User: How does this starting nanobody sit on its target, an ABM domain-containing protein from Botryosphaeriaceae?

Target: MSGVTVIAVITPKAEHKAVALEGFSRLAAEVEKNEPDCTVFRIHETEEGEFVIFQQYKTKAAWEAHQNSEYSKKARASSEAAGGLAKEPSVKVFSSTGTAGFGPR

Nanobody: QVQLVESGGGLVQAGGSLRLSCGASGTSEPFDVMGWYRQASGKQRELVASILSDGETFYADSVKGRFTISRDNAKNTVYLQMNSLKPEDTAVYYCKAANFEPPDWLSYWGQGTQVTVSS

Computed backbone of the complex, before any changes:
Amino acid sequence: MSGVTVIAVITPKAEHKAVALEGFSRLAAEVEKNEPDCTVFRIHETEEGEFVIFQQYKTKAAWEAHQNSEYSKKARASSEAAGGLAKEPSVKVFSSTGTAGFGPR
Amino acid sequence: QVQLVESGGGLVQAGGSLRLSCGASGTSEPFDVMGWYRQASGKQRELVASILSDGETFYADSVKGRFTISRDNAKNTVYLQMNSLKPEDTAVYYCKAANFEPPDWLSYWGQGTQVTVSS
Repeated sequence: MSGVTVIAVITPKAEHKAVALEGFSRLAAEVEKNEPDCTVFRIHETEEGEFVIFQQYKTKAAWEAHQNSEYSKKARASSEAAGGLAKEPSVKVFSSTGTAGFGPR
Repeated sequence: QVQLVESGGGLVQAGGSLRLSCGASGTSEPFDVMGWYRQASGKQRELVASILSDGETFYADSVKGRFTISRDNAKNTVYLQMNSLKPEDTAVYYCKAANFEPPDWLSYWGQGTQVTVSS
């Protein structure tokens, strides 16, 4: 079973940016507590104000379990229901190309 | 195939009430989010109210205290009780439902129902 890397790009409306980051922080805490097979869950921000959530999972099944968790579903549903996004979320799912590149120093 | 059908629109005098309903077919599972949007002539579609499968609700400021959203998960139906209607509430009201189907978030729209509030 090979690991899965996921990038989610989420663009809140400018007036909702602080609330969105707080929500991502709460989600990250739930993932850290409940999902030992999610090995990386980090929130980044582009210069344009988009949030990029970089995620790594030990297996595809671990990523599927994350997506189906009640707290992840609630986070996504709450964002949709509040109307706080400027753009539709973009999600890319990918694998390592093997030995190309390097890890942390 | 998922279809959303709105009903309950019509003509009402200011101060009156209407109840909108939206039923979903083509799926047996409750949607993660259901809600109502509206579009007045010449304006952009705006969120009116939305409700999560667990019952948590969200309202536009312009309708708080006057409108109540509710849902029946067993019937896959969402309702909008509209009280104290004003002429500015005149619009086509659209039902929206959304569900997470990994990796995608899929949204569906109804055909719209006209609400006209006369002064």

Model: No binder here has been made or tested; all structures and binding effects are predictions. Numbering runs sequentially along each chain, without an antibody scheme.

The nanobody's Val33, Ser50, Leu52 and Phe58 cover an alanine-rich helical surface around target Ala77 and Ala81. Its Asp54 and Glu56 form salt bridges with target Lys74, as does its Lys96 with Glu80. From CDR3, Phe100 touches target Gln67 and Arg76, Pro102 touches Gln67, and Trp105 lies against Arg76, Ala77 and Glu80.

User: Would you expect P102D to destabilise the complex?

Model: Yes, it is predicted to be much less stable. Binder Pro102 rests against target Gln67, whereas aspartate yields no reliable pose. Proline's rigidity may help shape CDR3. The starting design remains the incumbent, our best so far.

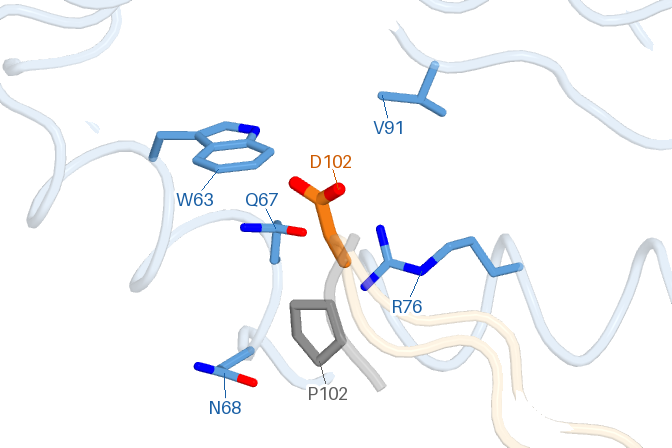
P102D overlaid on the earlier pose near target Gln67 and Arg76, with the old side chain gray, the new orange and target residues blue. Only one of the repeated predictions is pictured each time, with dashes for its possible hydrogen bonds; only those that persist from model to model count as bonds in the text.

User: Is A98F bad news for binding?

Model: No, the prediction is good news, and this candidate becomes the incumbent. In CDR3, Ala98 only grazes target Glu80, while phenylalanine packs against it, plausibly filling spare room. Binder Trp105 also trades Ala77 and Glu80 for the target's loop residues Leu85 and Pro89.

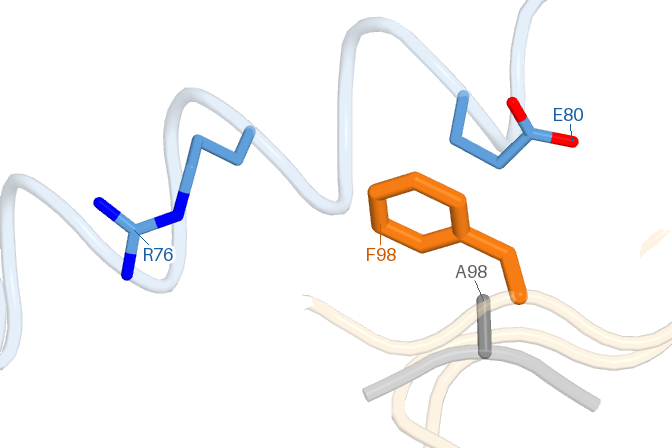
A98F beside target Arg76 and Glu80.

User: Does P103L tend to improve or spoil binding?

Model: It is predicted to spoil it badly. Binder Pro103 only brushes target Gln67 and Val91, yet leucine leaves the pose uncertain, suggesting a role in loop shape.

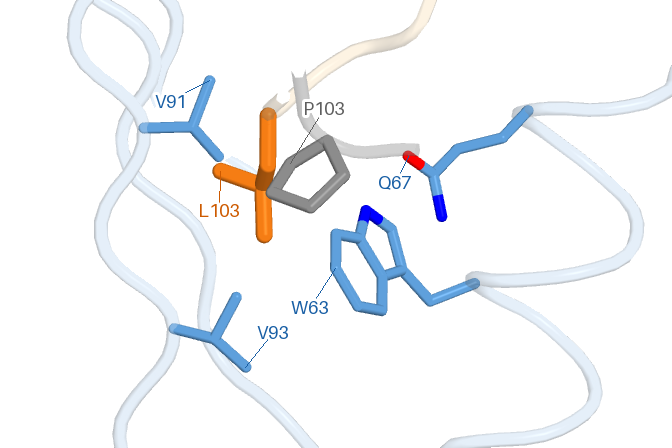
P103L overlaid on the earlier pose near target Trp63, Gln67 and Val91.

User: Consider S107R. Does it raise, lower or preserve binding?

Model: It lowers predicted binding. Ser107 in CDR3 hardly reaches target Glu80; arginine forms salt bridges with Glu80 and Glu88. However, binder Trp105 loses target Leu85, and that packing may be worth more than exposed charge pairs.

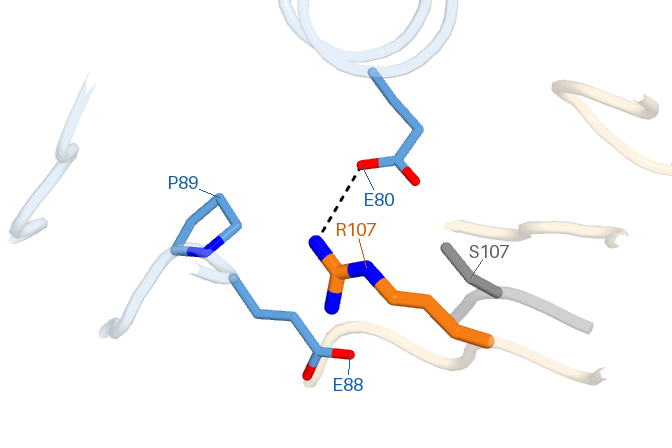
S107R with target Glu80, Glu88 and Pro89.

User: Would F98L destabilise the complex?

Model: Yes, greatly, in the model. Leucine still meets target Glu80, but binder Val33 loses Glu80, Phe100 loses Gln67 and Trp105 loses Leu85. The broad ring probably braces its neighbours, so Phe98 stays.

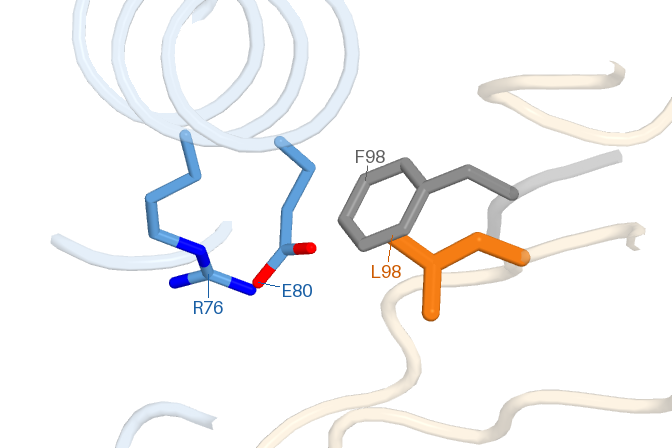
F98L beside target Arg76 and Glu80.

User: Is V33L/S50R bad news?

Model: Yes, very bad for predicted binding. Val33 in CDR1 contacts target Ala77, Glu80 and Ala81, and Ser50 in CDR2 hydrogen-bonds to Ala81's backbone. With both enlarged, no dependable pose emerges. Crowding is plausible, but either mutation could be responsible.

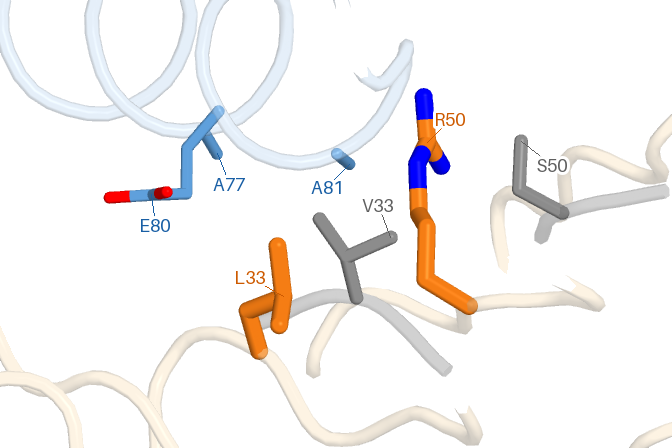
V33L/S50R with target Ala77, Glu80 and Ala81.

User: Does L52I/F58Y improve or spoil binding?

Model: It improves predicted binding, and both CDR2 mutations join Phe98 in the incumbent. Isoleucine keeps leucine's contacts with target Ala77 and Ala81 but releases Lys74, while tyrosine extends the ring's reach from Ala81 to Ala82. Both suit a nonpolar patch, though their contributions cannot be separated.

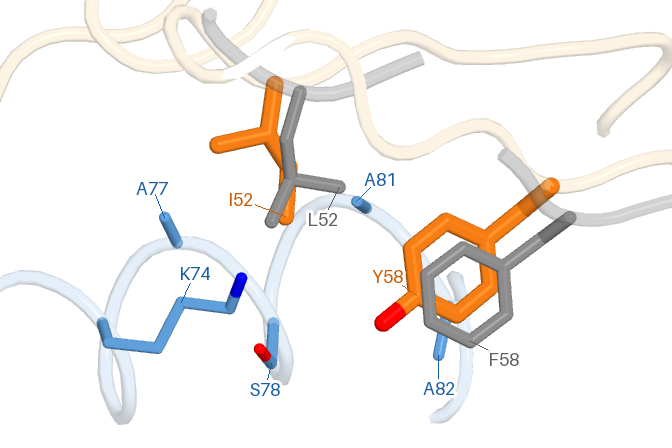
L52I/F58Y along target Lys74, Ala77, Ala81 and Ala82.

User: Consider F100Y/P103L. What happens to binding?

Model: It is predicted to fall sharply. Tyrosine keeps phenylalanine's packing on target Gln67 and Arg76 and adds a hydrogen bond to Gln67. The incumbent's Pro103 sits against target Trp63 and Val91; leucine keeps Trp63 but swaps Val91 for Val93. This pair alone cannot show which mutation costs more.

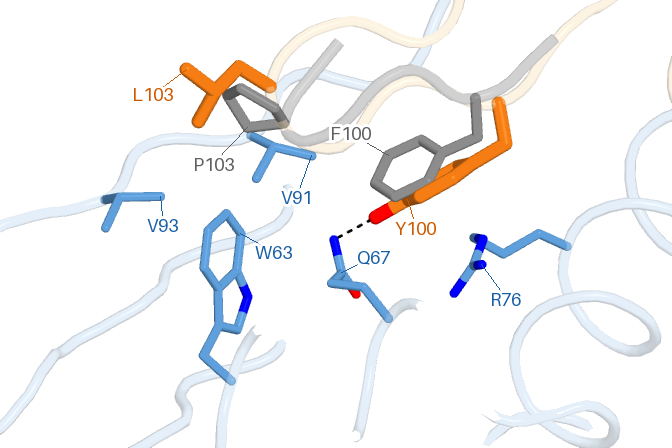
F100Y/P103L with target Trp63, Gln67, Arg76, Val91 and Val93.

User: Would P103L alone destabilise this incumbent's complex?

Model: Yes, the predicted loss is large. Leucine holds target Trp63 but loses Val91, and binder Phe100 leaves Gln67. A new contact from binder Ile52 to Ser78 does not compensate. Again, proline seems to position the loop.

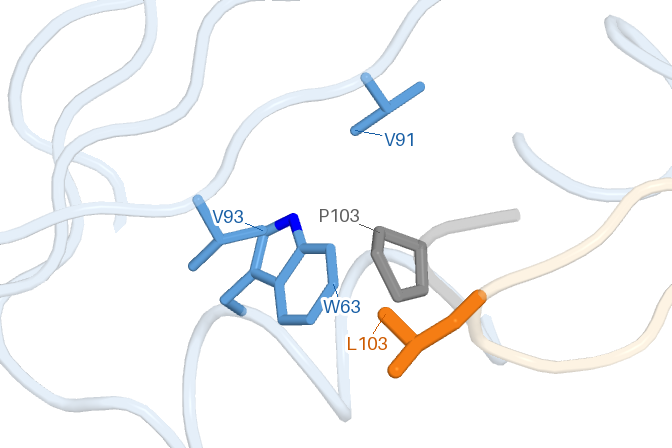
P103L near target Trp63, Val91 and Val93.

User: Is P102D/S107R bad news?

Model: Yes, predicted binding is far weaker. In the incumbent, Pro102 contacts target Gln67 and Ser107 hydrogen-bonds to Glu88; the candidate has no convincing pose. Each mutation is unfavourable alone in an earlier design, so both may contribute.

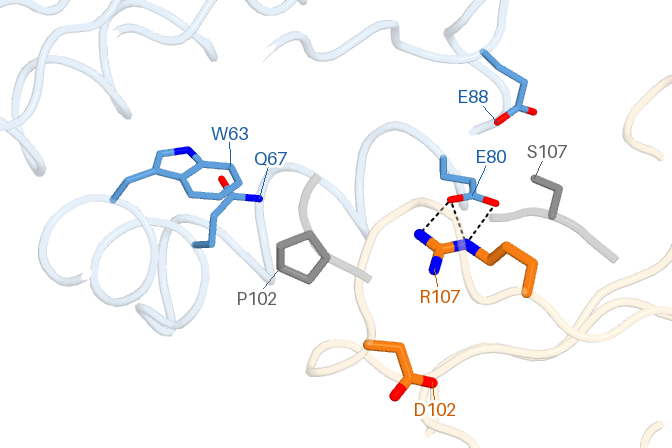
P102D/S107R with target Gln67, Glu80 and Glu88.

User: Does Y58K improve or spoil binding?

Model: It spoils it severely in the prediction. Binder Tyr58 covers target Ala81 and Ala82, and with lysine the pose becomes uncertain. A flexible, charged chain is probably a poor replacement for a flat ring over alanines.

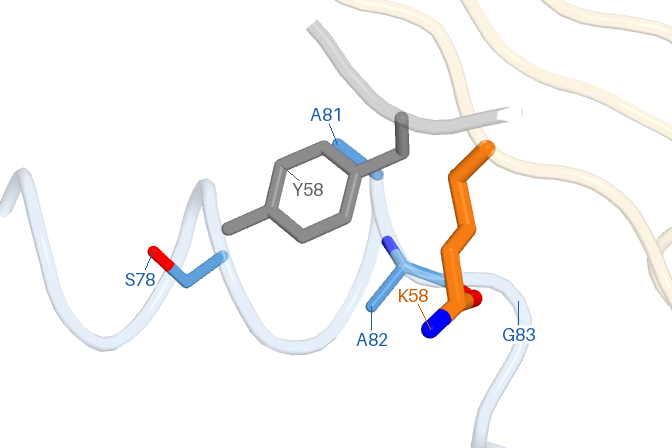
Y58K near target Ala81, Ala82 and Gly83.

User: Consider S50Q. Is binding raised, lowered or preserved?

Model: Lowered greatly, the model suggests. Binder Ser50 sits close enough to hydrogen-bond to target Ala81's backbone. Glutamine can donate hydrogen bonds too, yet gives no trustworthy pose, probably because it is too long.

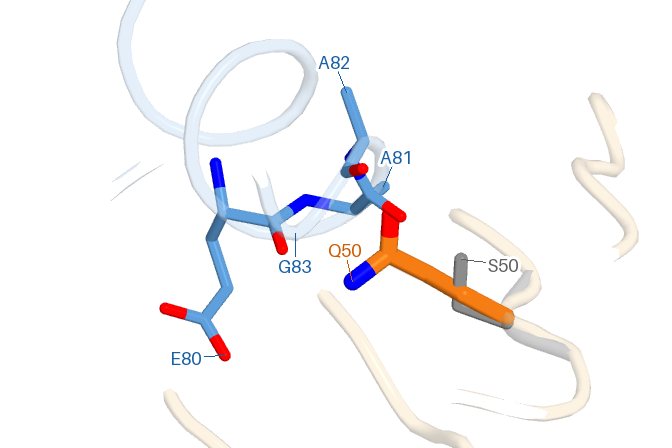
S50Q overlaid on the earlier pose near target Glu80, Ala81 and Ala82.

User: Would P103L/S107R destabilise the complex?

Model: Yes, it is likely far less stable. Binder Pro103's packing on target Trp63 and Val91 and Ser107's bond to Glu88 give way to an unresolved pose. The loss fits each mutation's separate showing.

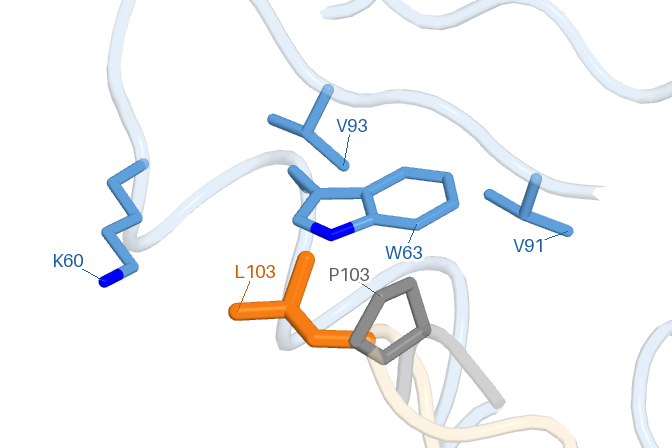
P103L near target Trp63, Val91 and Val93.

User: Is I52D bad news?

Model: Yes, very bad in the model. Aspartate gains a salt bridge to target Lys74 but surrenders isoleucine's packing on Ala77 and Ala81, and binder Pro103 loses Val91. With binder Asp54 and Glu56 already pairing with Lys74, another acid probably adds little.

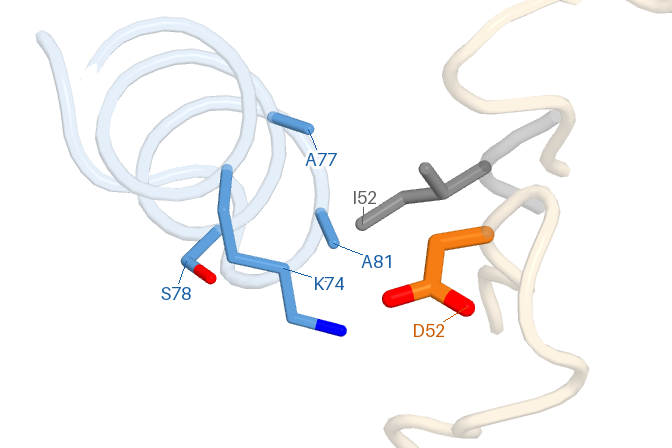
I52D with target Lys74, Ala77 and Ala81.

User: Does F100Y alone improve or spoil binding?

Model: Seemingly neither: predicted binding is about the same, and the incumbent keeps Phe100. Tyrosine retains the packing on target Gln67 and Arg76 and hydrogen-bonds to Gln67, while binder Tyr37 gains a bond to Gly83's backbone. These contacts do not explain the lack of benefit, but the result points to P103L as the liability in F100Y/P103L.

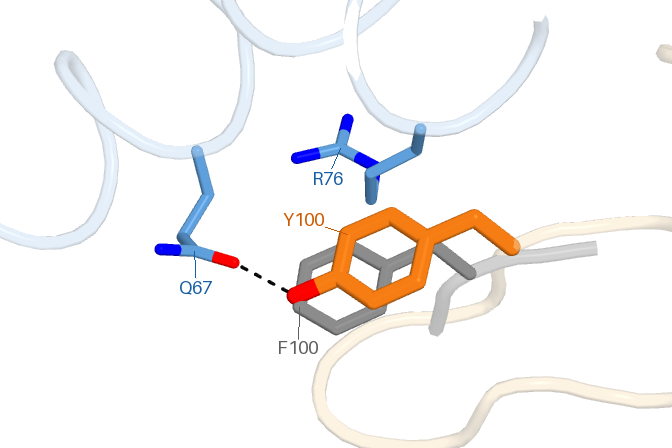
F100Y beside target Gln67 and Arg76.

User: Consider E56W. What does it do to binding?

Model: It lowers predicted binding drastically. Glu56 in CDR2 pairs with target Lys74, and tryptophan leaves no credible pose. Lost charge, added bulk or both could be responsible.

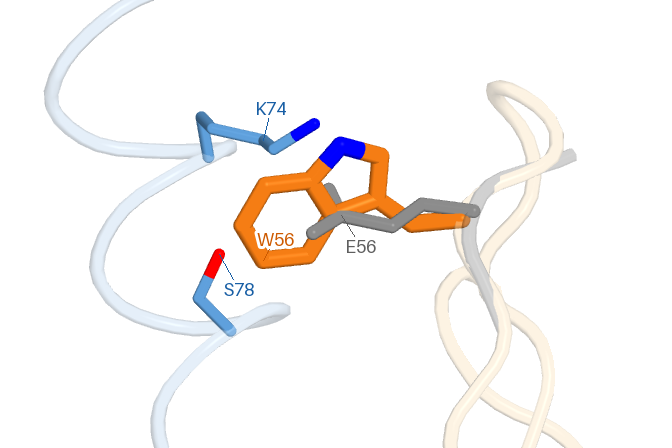
E56W overlaid on the earlier pose near target Lys74 and Ser78.

User: Would D104R destabilise the complex?

Model: No, it likely stabilises it, and this candidate becomes the incumbent. Asp104 in CDR3 has no lasting target contact, whereas arginine forms a salt bridge with target Glu88. Unlike S107R, it does so with binder Trp105 still on Leu85. Framework Tyr37 also bonds to target Gly83's backbone, but that happens with F100Y too, making the charge reversal the likelier explanation.

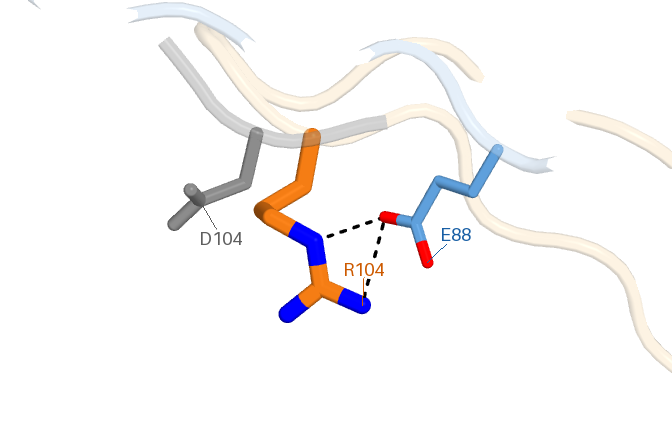
D104R beside target Glu88.

User: Which design is best overall?

Model: The one carrying L52I/F58Y/A98F/D104R. It is predicted to bind far better than the start, although its modelled interface is only moderately certain.

Sequence: QVQLVESGGGLVQAGGSLRLSCGASGTSEPFDVMGWYRQASGKQRELVASIISDGETYYADSVKGRFTISRDNAKNTVYLQMNSLKPEDTAVYYCKAFNFEPPRWLSYWGQGTQVTVSS

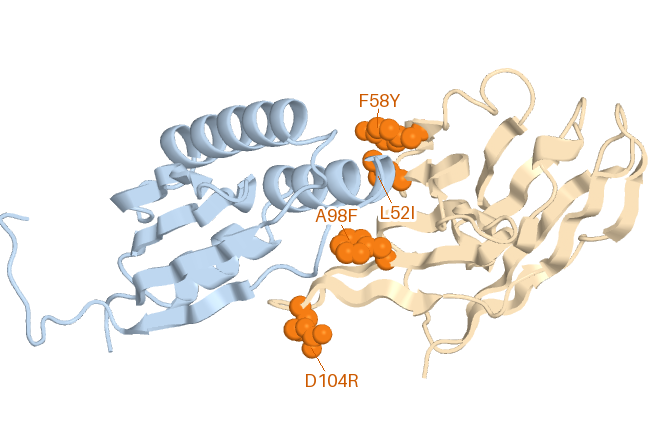
The final complex, with the target pale blue, the binder pale orange and side chains differing from the start as orange spheres.

User: What does this target want from a binder?

Model: The predictions favour close packing on the target helix around Ala77, Glu80 and Ala81, using binder Val33, a small Ser50, a hydrophobic Ile52 and aromatic rings at 58 and 98. Framework Tyr37 and Leu47 meet the target around Gly83.

They also favour complementary charges: binder Asp54 and Glu56 for target Lys74, Lys96 for Glu80, and Arg104 for Glu88. In CDR3, they support keeping both prolines, at 102 and 103, either phenylalanine or tyrosine at 100 against Gln67 and Arg76, and Trp105 against Leu85 and Pro89.

They disfavour lengthening binder position 50, putting charges over the alanine patch, replacing Glu56 with bulk, and gaining salt bridges at the cost of packing, as with Asp52 or Arg107.